Mutational analysis of a minibinder against a fungal ubiquitin-like domain

The target was the ubiquitin-like domain-containing protein of Tulasnella calospora MUT 4182.

Target sequence: MSDFKLIVTDKLGRQVTVTANPSTTVDQLKELVADKTGLSGPEIILGKKNTYVIYSNGTATLSNYKIDERTPLFMRQ

Starting binder sequence: SVEEMKKIAAGKISVLQEKAKKAENEEDVFEVVRDLIPVIEELFEVMPNDAHLETVYDFLKDVLAGVPEVKINKENLIDALQQVKDYLAQ

Structure prediction before any mutation:
């Protein structure tokens, strides 16, 4: 089990890259994104890019949601 | 009240779920997407700037606009309707 990069795109098309692993929780991922964007982690909504899917369970892990290095992510606030 | 509007919207979404289950082609699916738009717009009157509803709304608008990366079929339409209904029940 090793770290991988995730690309998170905002509504304006700006991208941030964060490093996570399958045991990272959604709340932890929000904080990684917050650190790079200056946003407040709890205010970030994460979803699967180009879908209706929202990762709303903050304690769920990336593996619980089947998020891996190939999963394009979307964020908004 | 907000709770009354959520209940009304959930009822409309249940009707749309049944319509989606009967869809036989892509145009039937798109009709349900078009019918869902005003339901979400009504919810914005009592839940303005709700990020969850905005995410779903933008997805639906992209579907109708034909954005190449944004796809919908009968099964994920039914799932999207259920996701909104579950969200409103929280």
């Amino acid at each position: 089990m090793s770290d991988f990069k995730l690309i998170v795109t905002d509504k304006l098309g700006r991208q941030v890259t964060v490093t996570a692993n399958p045991s990272t929780t959604v709340d932890q991922l929000k904080e990684l994104v917050a650190d790079k964007t200056g946003l407040s982690g709890p205010e970030i909504i994460l979803g699967k890019k180009n879908t209706y899917v929202i990762y709303s369970n903050g304690t769920a892990t990336l593996s619980n949601y089947k998020i891996d290095e190939r999963t394009p992510l979307f964020m908004r606030q | 009240s907000v709770e009354e509007m959520k209940k009304i919207a959930a009822g409309k979404i249940s009707v749309l779920q049944e319509k989606a289950k009967k869809a036989e082609n892509e145009e039937d699916v798109f009709e349900v997407v078009r019918d869902l738009i005003p339901v979400i717009e009504e919810l914005f009157e009592v839940m303005p700037n709700d990020a969850h509803l905005e995410t779903v709304y933008d997805f639906l608008k992209d579907v109708l606009a034909g954005v190449p990366e944004v796809k919908i079929n009968k099964e994920n339409l039914i799932d999207a309707l259920q996701q909104v209904k579950d969200y409103l029940a929280q």

Nothing was measured in the laboratory; all structures and effects were computational predictions.

Glu69Val was computed to bind the target far more weakly than the starting design. Binder Glu69 lay in a loop and only grazed target Asn50, yet with valine there the binder could not be placed reliably. So slight a contact did not explain so large a loss. The starting design remained the template, the best design so far and the parent of the next mutant.

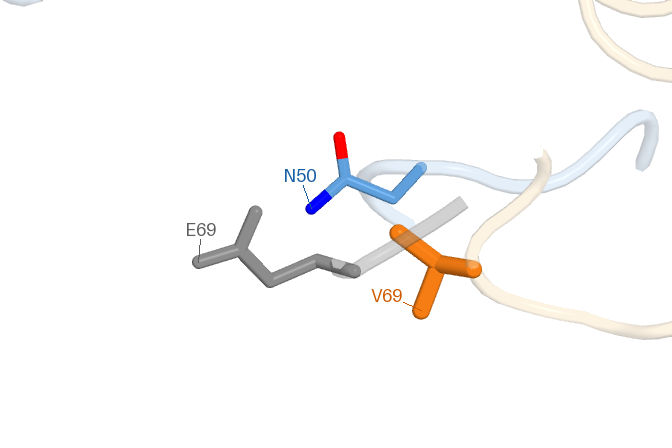
Glu69Val and target Asn50, with the old side chain in gray, the new one in orange and the target residue in blue. In every panel, a dashed line is a polar contact in that particular model; some don't hold up in repeat predictions, and the text doesn't count them.

With Thr55Ile in place, the binder was predicted to bind better. Thr55, in binder helix 3, had rested against target Ile54 and hydrogen-bonded to target Arg76. Isoleucine gave up that bond and packed against target Ile54, Phe74 and Arg76, while binder Ala51 lost contact with the arginine. Covering this largely nonpolar surface was apparently worth more than the hydrogen bond. The mutant became the template.

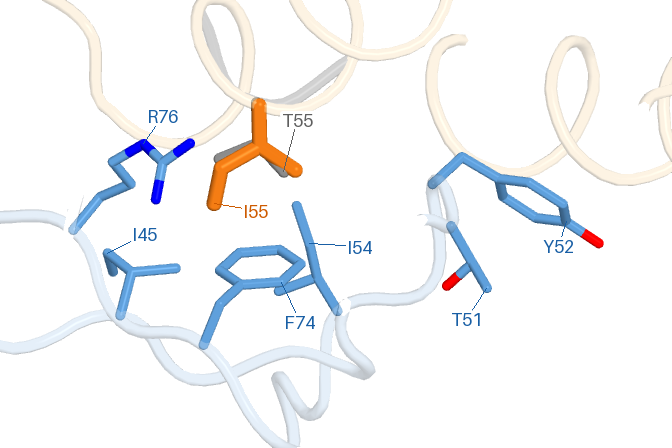
Thr55Ile among target Ile45, Ile54, Phe74 and Arg76.

For Ile55Val + Glu69Ser + Gln83Phe, the predicted binding outlook was strongly negative. The shorter Val55 touched target Tyr52, Ile54 and Phe74 but no longer Arg76, and Ser69 hydrogen-bonded to target Asn50. In binder helix 4, Phe83 still lay against target Tyr52 but could not reproduce glutamine's hydrogen bond to its backbone. Binder Asp79 also lost its hold on that tyrosine, while binder Asp58 gained a salt bridge to target Lys11. The lost hydrogen bonds may have mattered, but no single mutation could be blamed, and none was kept.

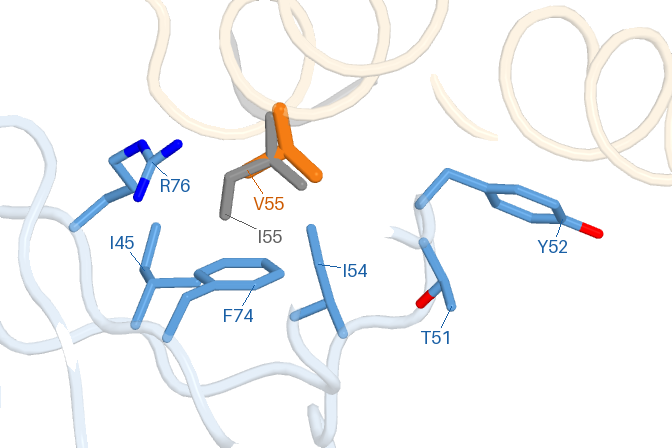
Ile55Val with target Tyr52, Ile54, Phe74 and Arg76.

Ile55Trp was flagged in the predictions as probably tighter than the template. The indole retained isoleucine's contacts with target Ile54, Phe74 and Arg76 and extended to the target strand residues Ile45, Leu46, Gly47 and Met75. It also hydrogen-bonded to the backbone of target Thr51, and binder Glu54 switched its salt bridge from target Lys11 to Arg76. Tryptophan seemed to suit the site by combining a broad nonpolar face with a hydrogen-bond donor. It was carried forward.

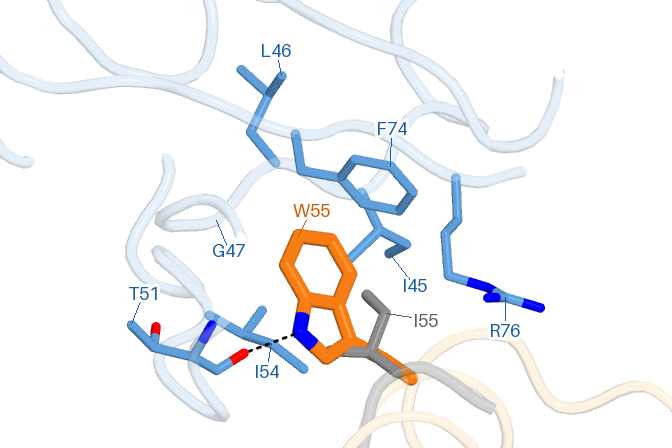
Ile55Trp among target Ile45, Leu46, Gly47, Thr51, Ile54, Phe74 and Arg76.

Much weaker binding was computed for Glu54Gly + Phe59Lys, and both mutations were discarded. In the template, these helix 3 residues had formed a salt bridge with target Arg76 and packed against target Thr51 and Tyr52, respectively. The mutant had no dependable binding mode. Removing the acid, replacing an aromatic ring with a charge, or loosening the helix with glycine could each have contributed.

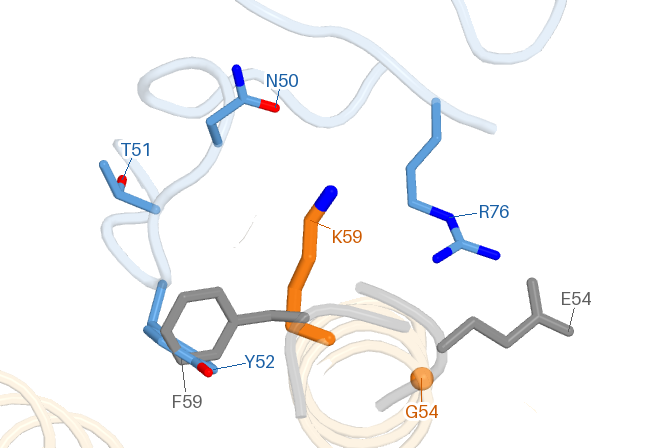
Glu54Gly + Phe59Lys with target Asn50, Thr51, Tyr52 and Arg76.

With Gln83Arg in place, the binder was expected to bind far worse. Gln83 had hydrogen-bonded to the backbone of target Tyr52 and Ile54, whereas arginine only skimmed target Tyr52 and Val53. The binder shifted, its Glu54 and Asp58 lost their salt bridges to target Arg76, and its Asp62 paired with target Lys11 and Arg76. An amide, which both donates and accepts hydrogen bonds, presumably matched this stretch of backbone better than the longer cation. Glutamine was retained.

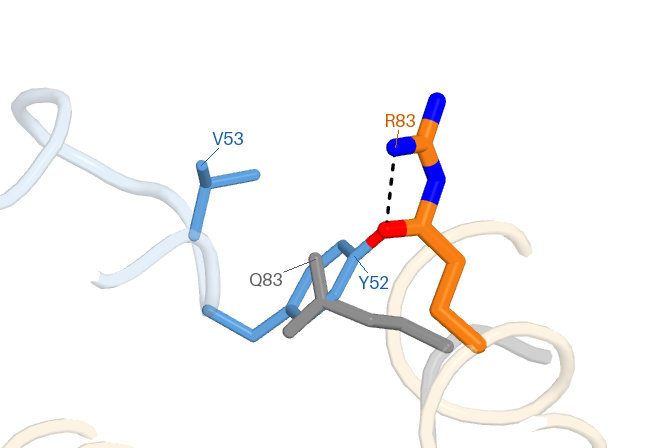
Gln83Arg near target Tyr52 and Val53, with the old binder overlaid on the new pose.

The computed binding outlook for Glu69Phe was very unfavorable. Glu69 lay against target Asn50 in the template, and phenylalanine left the complex without a trustworthy arrangement, as valine had. The two results suggested that this binder loop position tolerated hydrophobic side chains poorly. The template was unchanged.

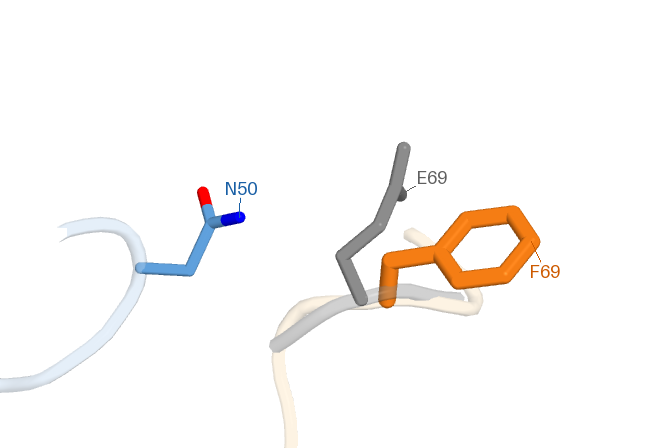
Glu69Phe near target Asn50, with the mutant overlaid on the earlier design's pose.

Val32Ile + Asn76Glu was predicted to be tighter than the template. Position 32, in binder helix 2, made no lasting target contact with either side chain. Position 76, in binder helix 4, packed against target Tyr52 both before and after, and binder Ala51 gained a contact with target Gln77. These small differences did not clearly explain the gain or assign it to either mutation. Both entered the template.

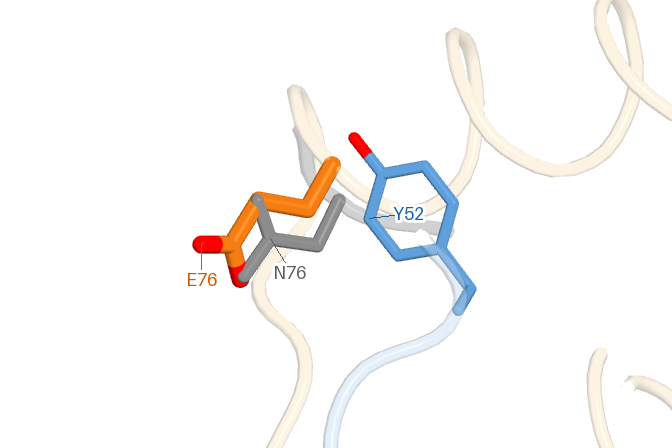
Asn76Glu beside target Tyr52.

His52Leu + Trp55Tyr was computed to weaken binding greatly. Leu52, in binder helix 3, touched target Ile54 as histidine had. Tyr55 hydrogen-bonded to the backbone of target Lys48 and Val53 in place of Thr51, and it lost tryptophan's reach to target Ile45, Leu46 and Met75. Reduced coverage of the strands was a plausible cause, although removal of the histidine could also have counted. The pair was dropped.

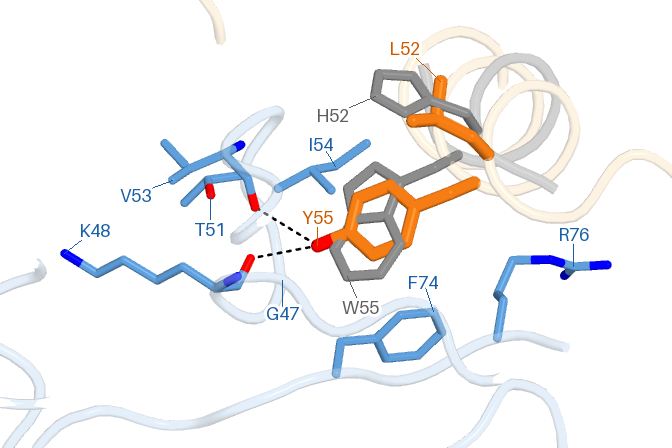
His52Leu + Trp55Tyr with target Gly47, Lys48, Val53, Ile54, Phe74 and Arg76.

With His52Gln in place, modelled binding was much poorer. Glutamine preserved the packing against target Ile54 and added a hydrogen bond to the backbone of target Tyr52. However, the salt bridge from binder Glu54 to target Arg76 disappeared, binder Ala51 left target Gln77, and binder Trp55 exchanged target Met75 for Tyr52. Histidine may have helped seat helix 3 in a way that an extra hydrogen bond could not replace, and it stayed in the template.

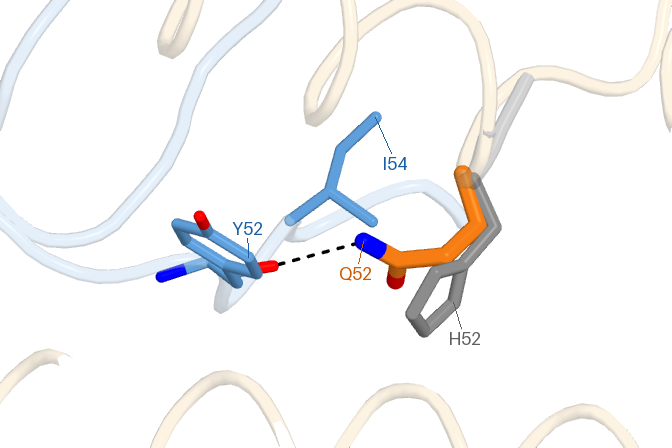
His52Gln near target Tyr52 and Ile54, with the old binder overlaid on the new pose.

For Ala51Leu, the predicted effect on binding was strongly negative. Ala51, in binder helix 3, had touched target Gln77, whereas leucine only brushed target Ile54 and Ser56 in a displaced complex. Binder Trp55 and Val56 gained contacts with target Tyr52, but both salt bridges to target Arg76 were lost. The larger side chain probably did not fit the original arrangement, and alanine was kept.

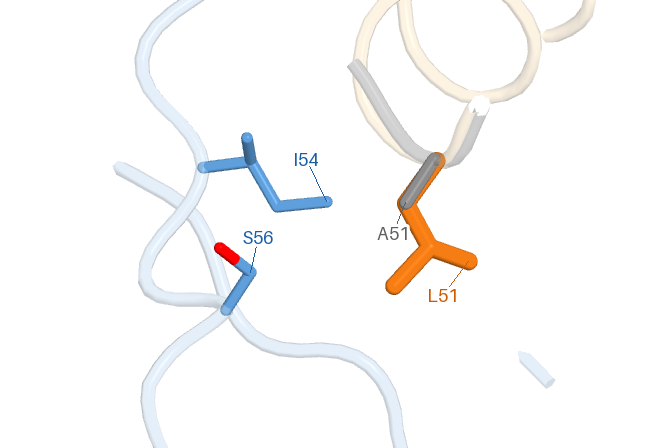
Ala51Leu near target Ile54 and Ser56, with the old binder overlaid on the new pose.

Gln17Lys was flagged by computation as probably far looser than the template. Neither side chain at this site in binder helix 1 engaged the target consistently. The binder nevertheless moved, and its Trp55 lost both the hydrogen bond to target Thr51 and the contact with target Met75. The contacts did not reveal why a mutation outside the interface had this effect. It was not adopted.

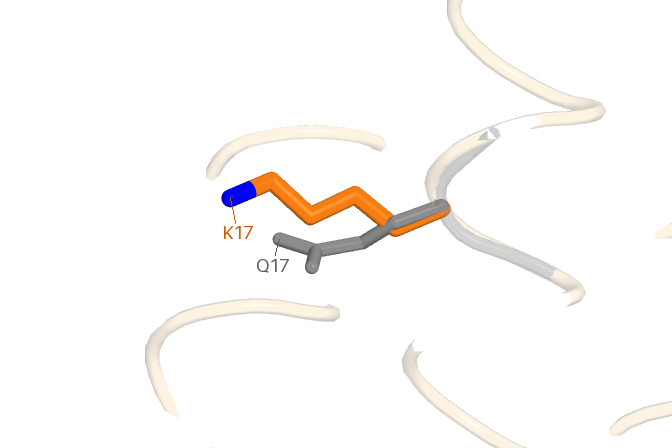
Gln17Lys, with the old binder overlaid on the new pose and no target residue near enough to draw.

Far weaker binding was computed for His52Gln + Asp86Glu. Gln52 lay against target Tyr52 instead of Ile54, while position 86, in binder helix 4, had no persistent target contact in either form. The binder shifted and again lost its contacts with target Met75 and Gln77, along with the salt bridge from its Glu54 to target Arg76. The resemblance to His52Gln alone suggested that this mutation sufficed for the decline. Neither was retained.

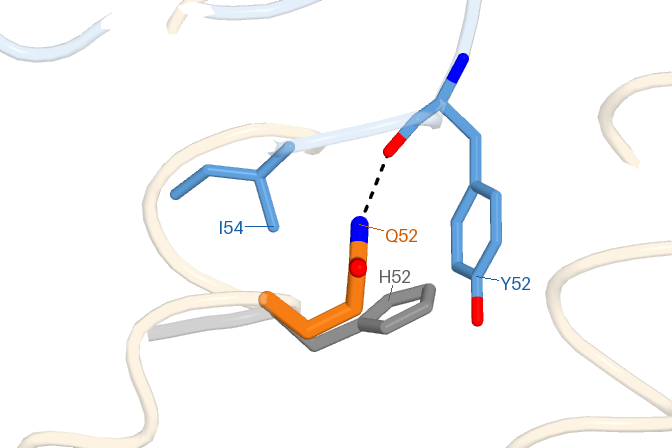
His52Gln in the double mutant, near target Tyr52 and Ile54, with the old binder overlaid on the new pose.

With Ile78Glu in place, the binder was predicted to bind much worse. Ile78, in binder helix 4, had no regular partner on the target, yet the mutant could not be positioned with confidence. A charge at this hydrophobic position may have disturbed the packing of the binder's own helices. Isoleucine remained in the template.

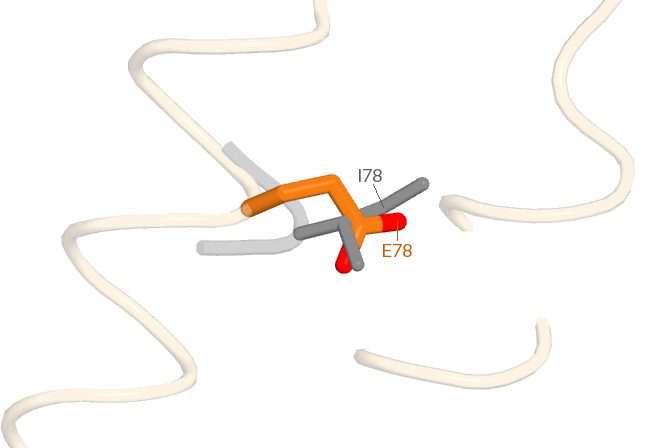
Ile78Glu, with the mutant overlaid on the earlier design's pose and no target residue near enough to draw.

The modelled binding outlook for Ala80Val was negative. Both side chains packed against target Tyr52 from binder helix 4. With valine, however, binder Gln83 lost its hydrogen bond to the backbone of target Ile54, and binder Glu54 lost its salt bridge to target Arg76. The branched side chain may have prevented the close approach that alanine allowed, and the mutation was set aside.

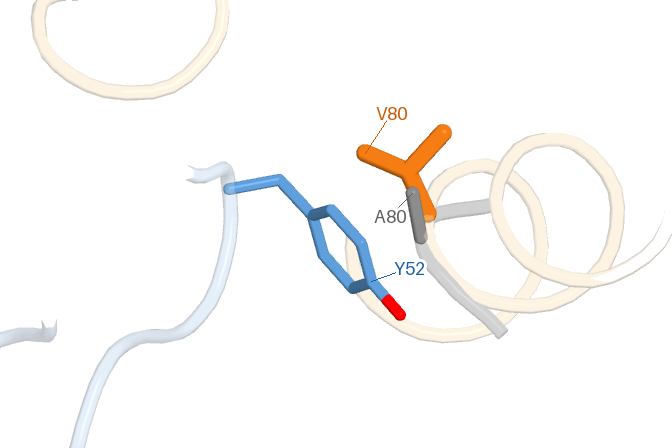
Ala80Val beside target Tyr52.

Trp55His was flagged in the predictions as probably looser than the template. Histidine hydrogen-bonded to the backbone of target Thr51 and Val53 and touched target Tyr52, Ile54, Phe74 and Arg76. Like tyrosine, it did not reach target Ile45, Leu46 or Met75, and it also lost Gly47. This single mutation supported the inference that nonpolar coverage mattered more here than additional hydrogen bonding. Tryptophan was kept.

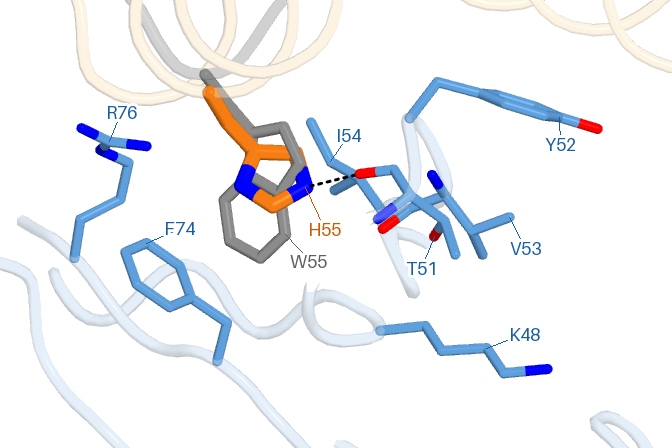
Trp55His among target Thr51, Tyr52, Val53, Ile54, Phe74 and Arg76.

Asp58Asn was computed to bind far more weakly. Asp58, in binder helix 3, had formed a salt bridge with target Arg76, whereas the neutral amide merely rested against it. The binder shifted and its Glu54 bridge also broke; new bridges from binder Asp62 to target Lys11 and Arg76 did not appear to compensate. Because the two side chains are similar in size, the result pointed to a need for the negative charge. The template was unchanged.

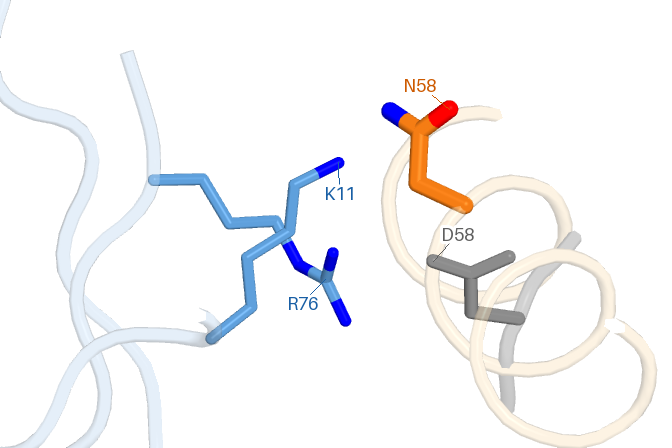
Asp58Asn with target Lys11 and Arg76.

With Met5Arg + Ala51Leu + His52Gln in place, binding was expected to be much worse. Position 5, in binder helix 1, stayed outside the interface. Leu51 gave up target Gln77 and only grazed Ile54, while Gln52 packed against target Ile54 and bonded to the backbone of target Tyr52. Binder Trp55 again traded target Met75 for Tyr52. Each helix 3 mutation had been damaging alone, making them the likely causes, and the mutant was rejected.

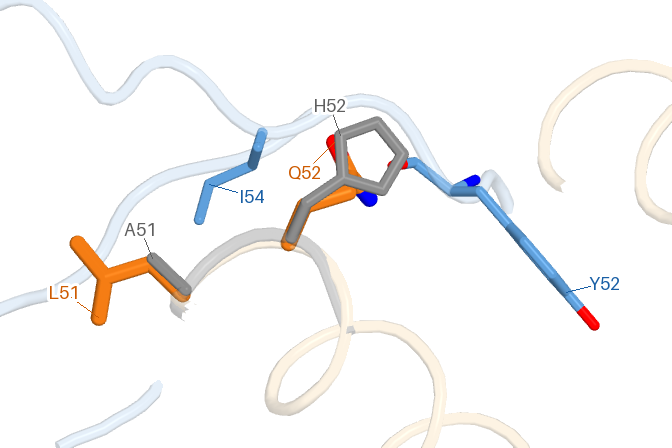
Ala51Leu + His52Gln near target Tyr52 and Ile54, with the old binder overlaid on the new pose.

For Met5Arg + Phe30Lys + Pro38Lys, the predicted binding outlook was positive. None of these positions, in binder helices 1 and 2, made sustained contact with the target before or after, and binder Ala51 lost its contact with target Gln77. The interface therefore did not explain the gain. Replacing a helical proline or making the binder more polar might have favored its fold, but the contributions were not separated. All three mutations were kept.

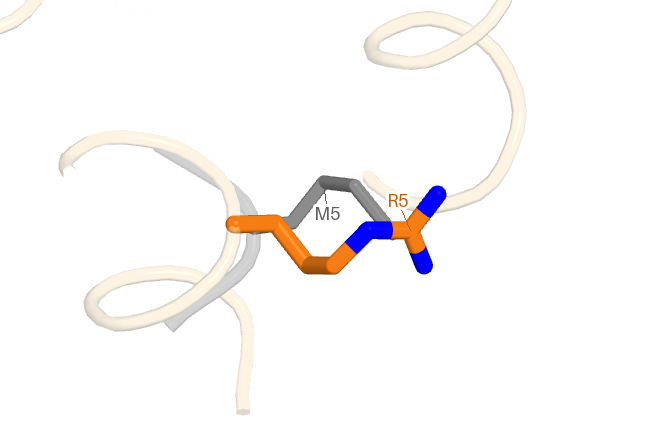
Met5Arg, with no target residue near enough to draw.

This mutant was the best design overall, with a confidently modelled interface and far better predicted binding than the starting design. Relative to the start, it carried Met5Arg + Phe30Lys + Val32Ile + Pro38Lys + Thr55Trp + Asn76Glu.

Final binder sequence: SVEERKKIAAGKISVLQEKAKKAENEEDVKEIVRDLIKVIEELFEVMPNDAHLEWVYDFLKDVLAGVPEVKINKEELIDALQQVKDYLAQ

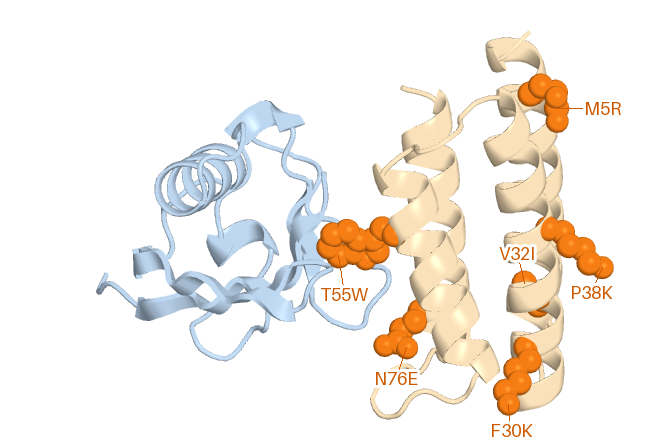
The final complex, with the target in pale blue, the binder in pale orange and the side chains that differ from the start as orange spheres.

Overall, the predictions favored an interface carried by binder helices 3 and 4 and anchored by tryptophan at position 55, which covered target Ile45 to Gly47, Ile54 and Phe74 to Arg76 while bonding to the backbone of target Thr51. They favored acidic residues at binder positions 54 and 58 to pair with target Arg76, with the more direct evidence for Asp58. Target Tyr52 was surrounded by binder Phe59, Glu76, Asp79 and Ala80, and the amide of binder Gln83 engaged the backbone of target Tyr52 and Ile54. Histidine was preferred at binder position 52, against target Ile54, and alanine at binder position 51, which finally rested on target Ile45. Binder Phe59 and Val70 covered target Asn50.

On the binder, the predictions disfavored smaller side chains at position 55, added bulk at 51 or 80, glutamine at 52, loss of the charge at 58, arginine at 83 and hydrophobic residues at 69. Extra hydrogen bonds or salt bridges generally did not make up for disturbing the tryptophan's packing or the acidic pair at target Arg76. Positions outside the interface also needed care: Gln17Lys and Ile78Glu were strongly disfavored, whereas basic residues introduced together at binder positions 5, 30 and 38 improved predicted binding.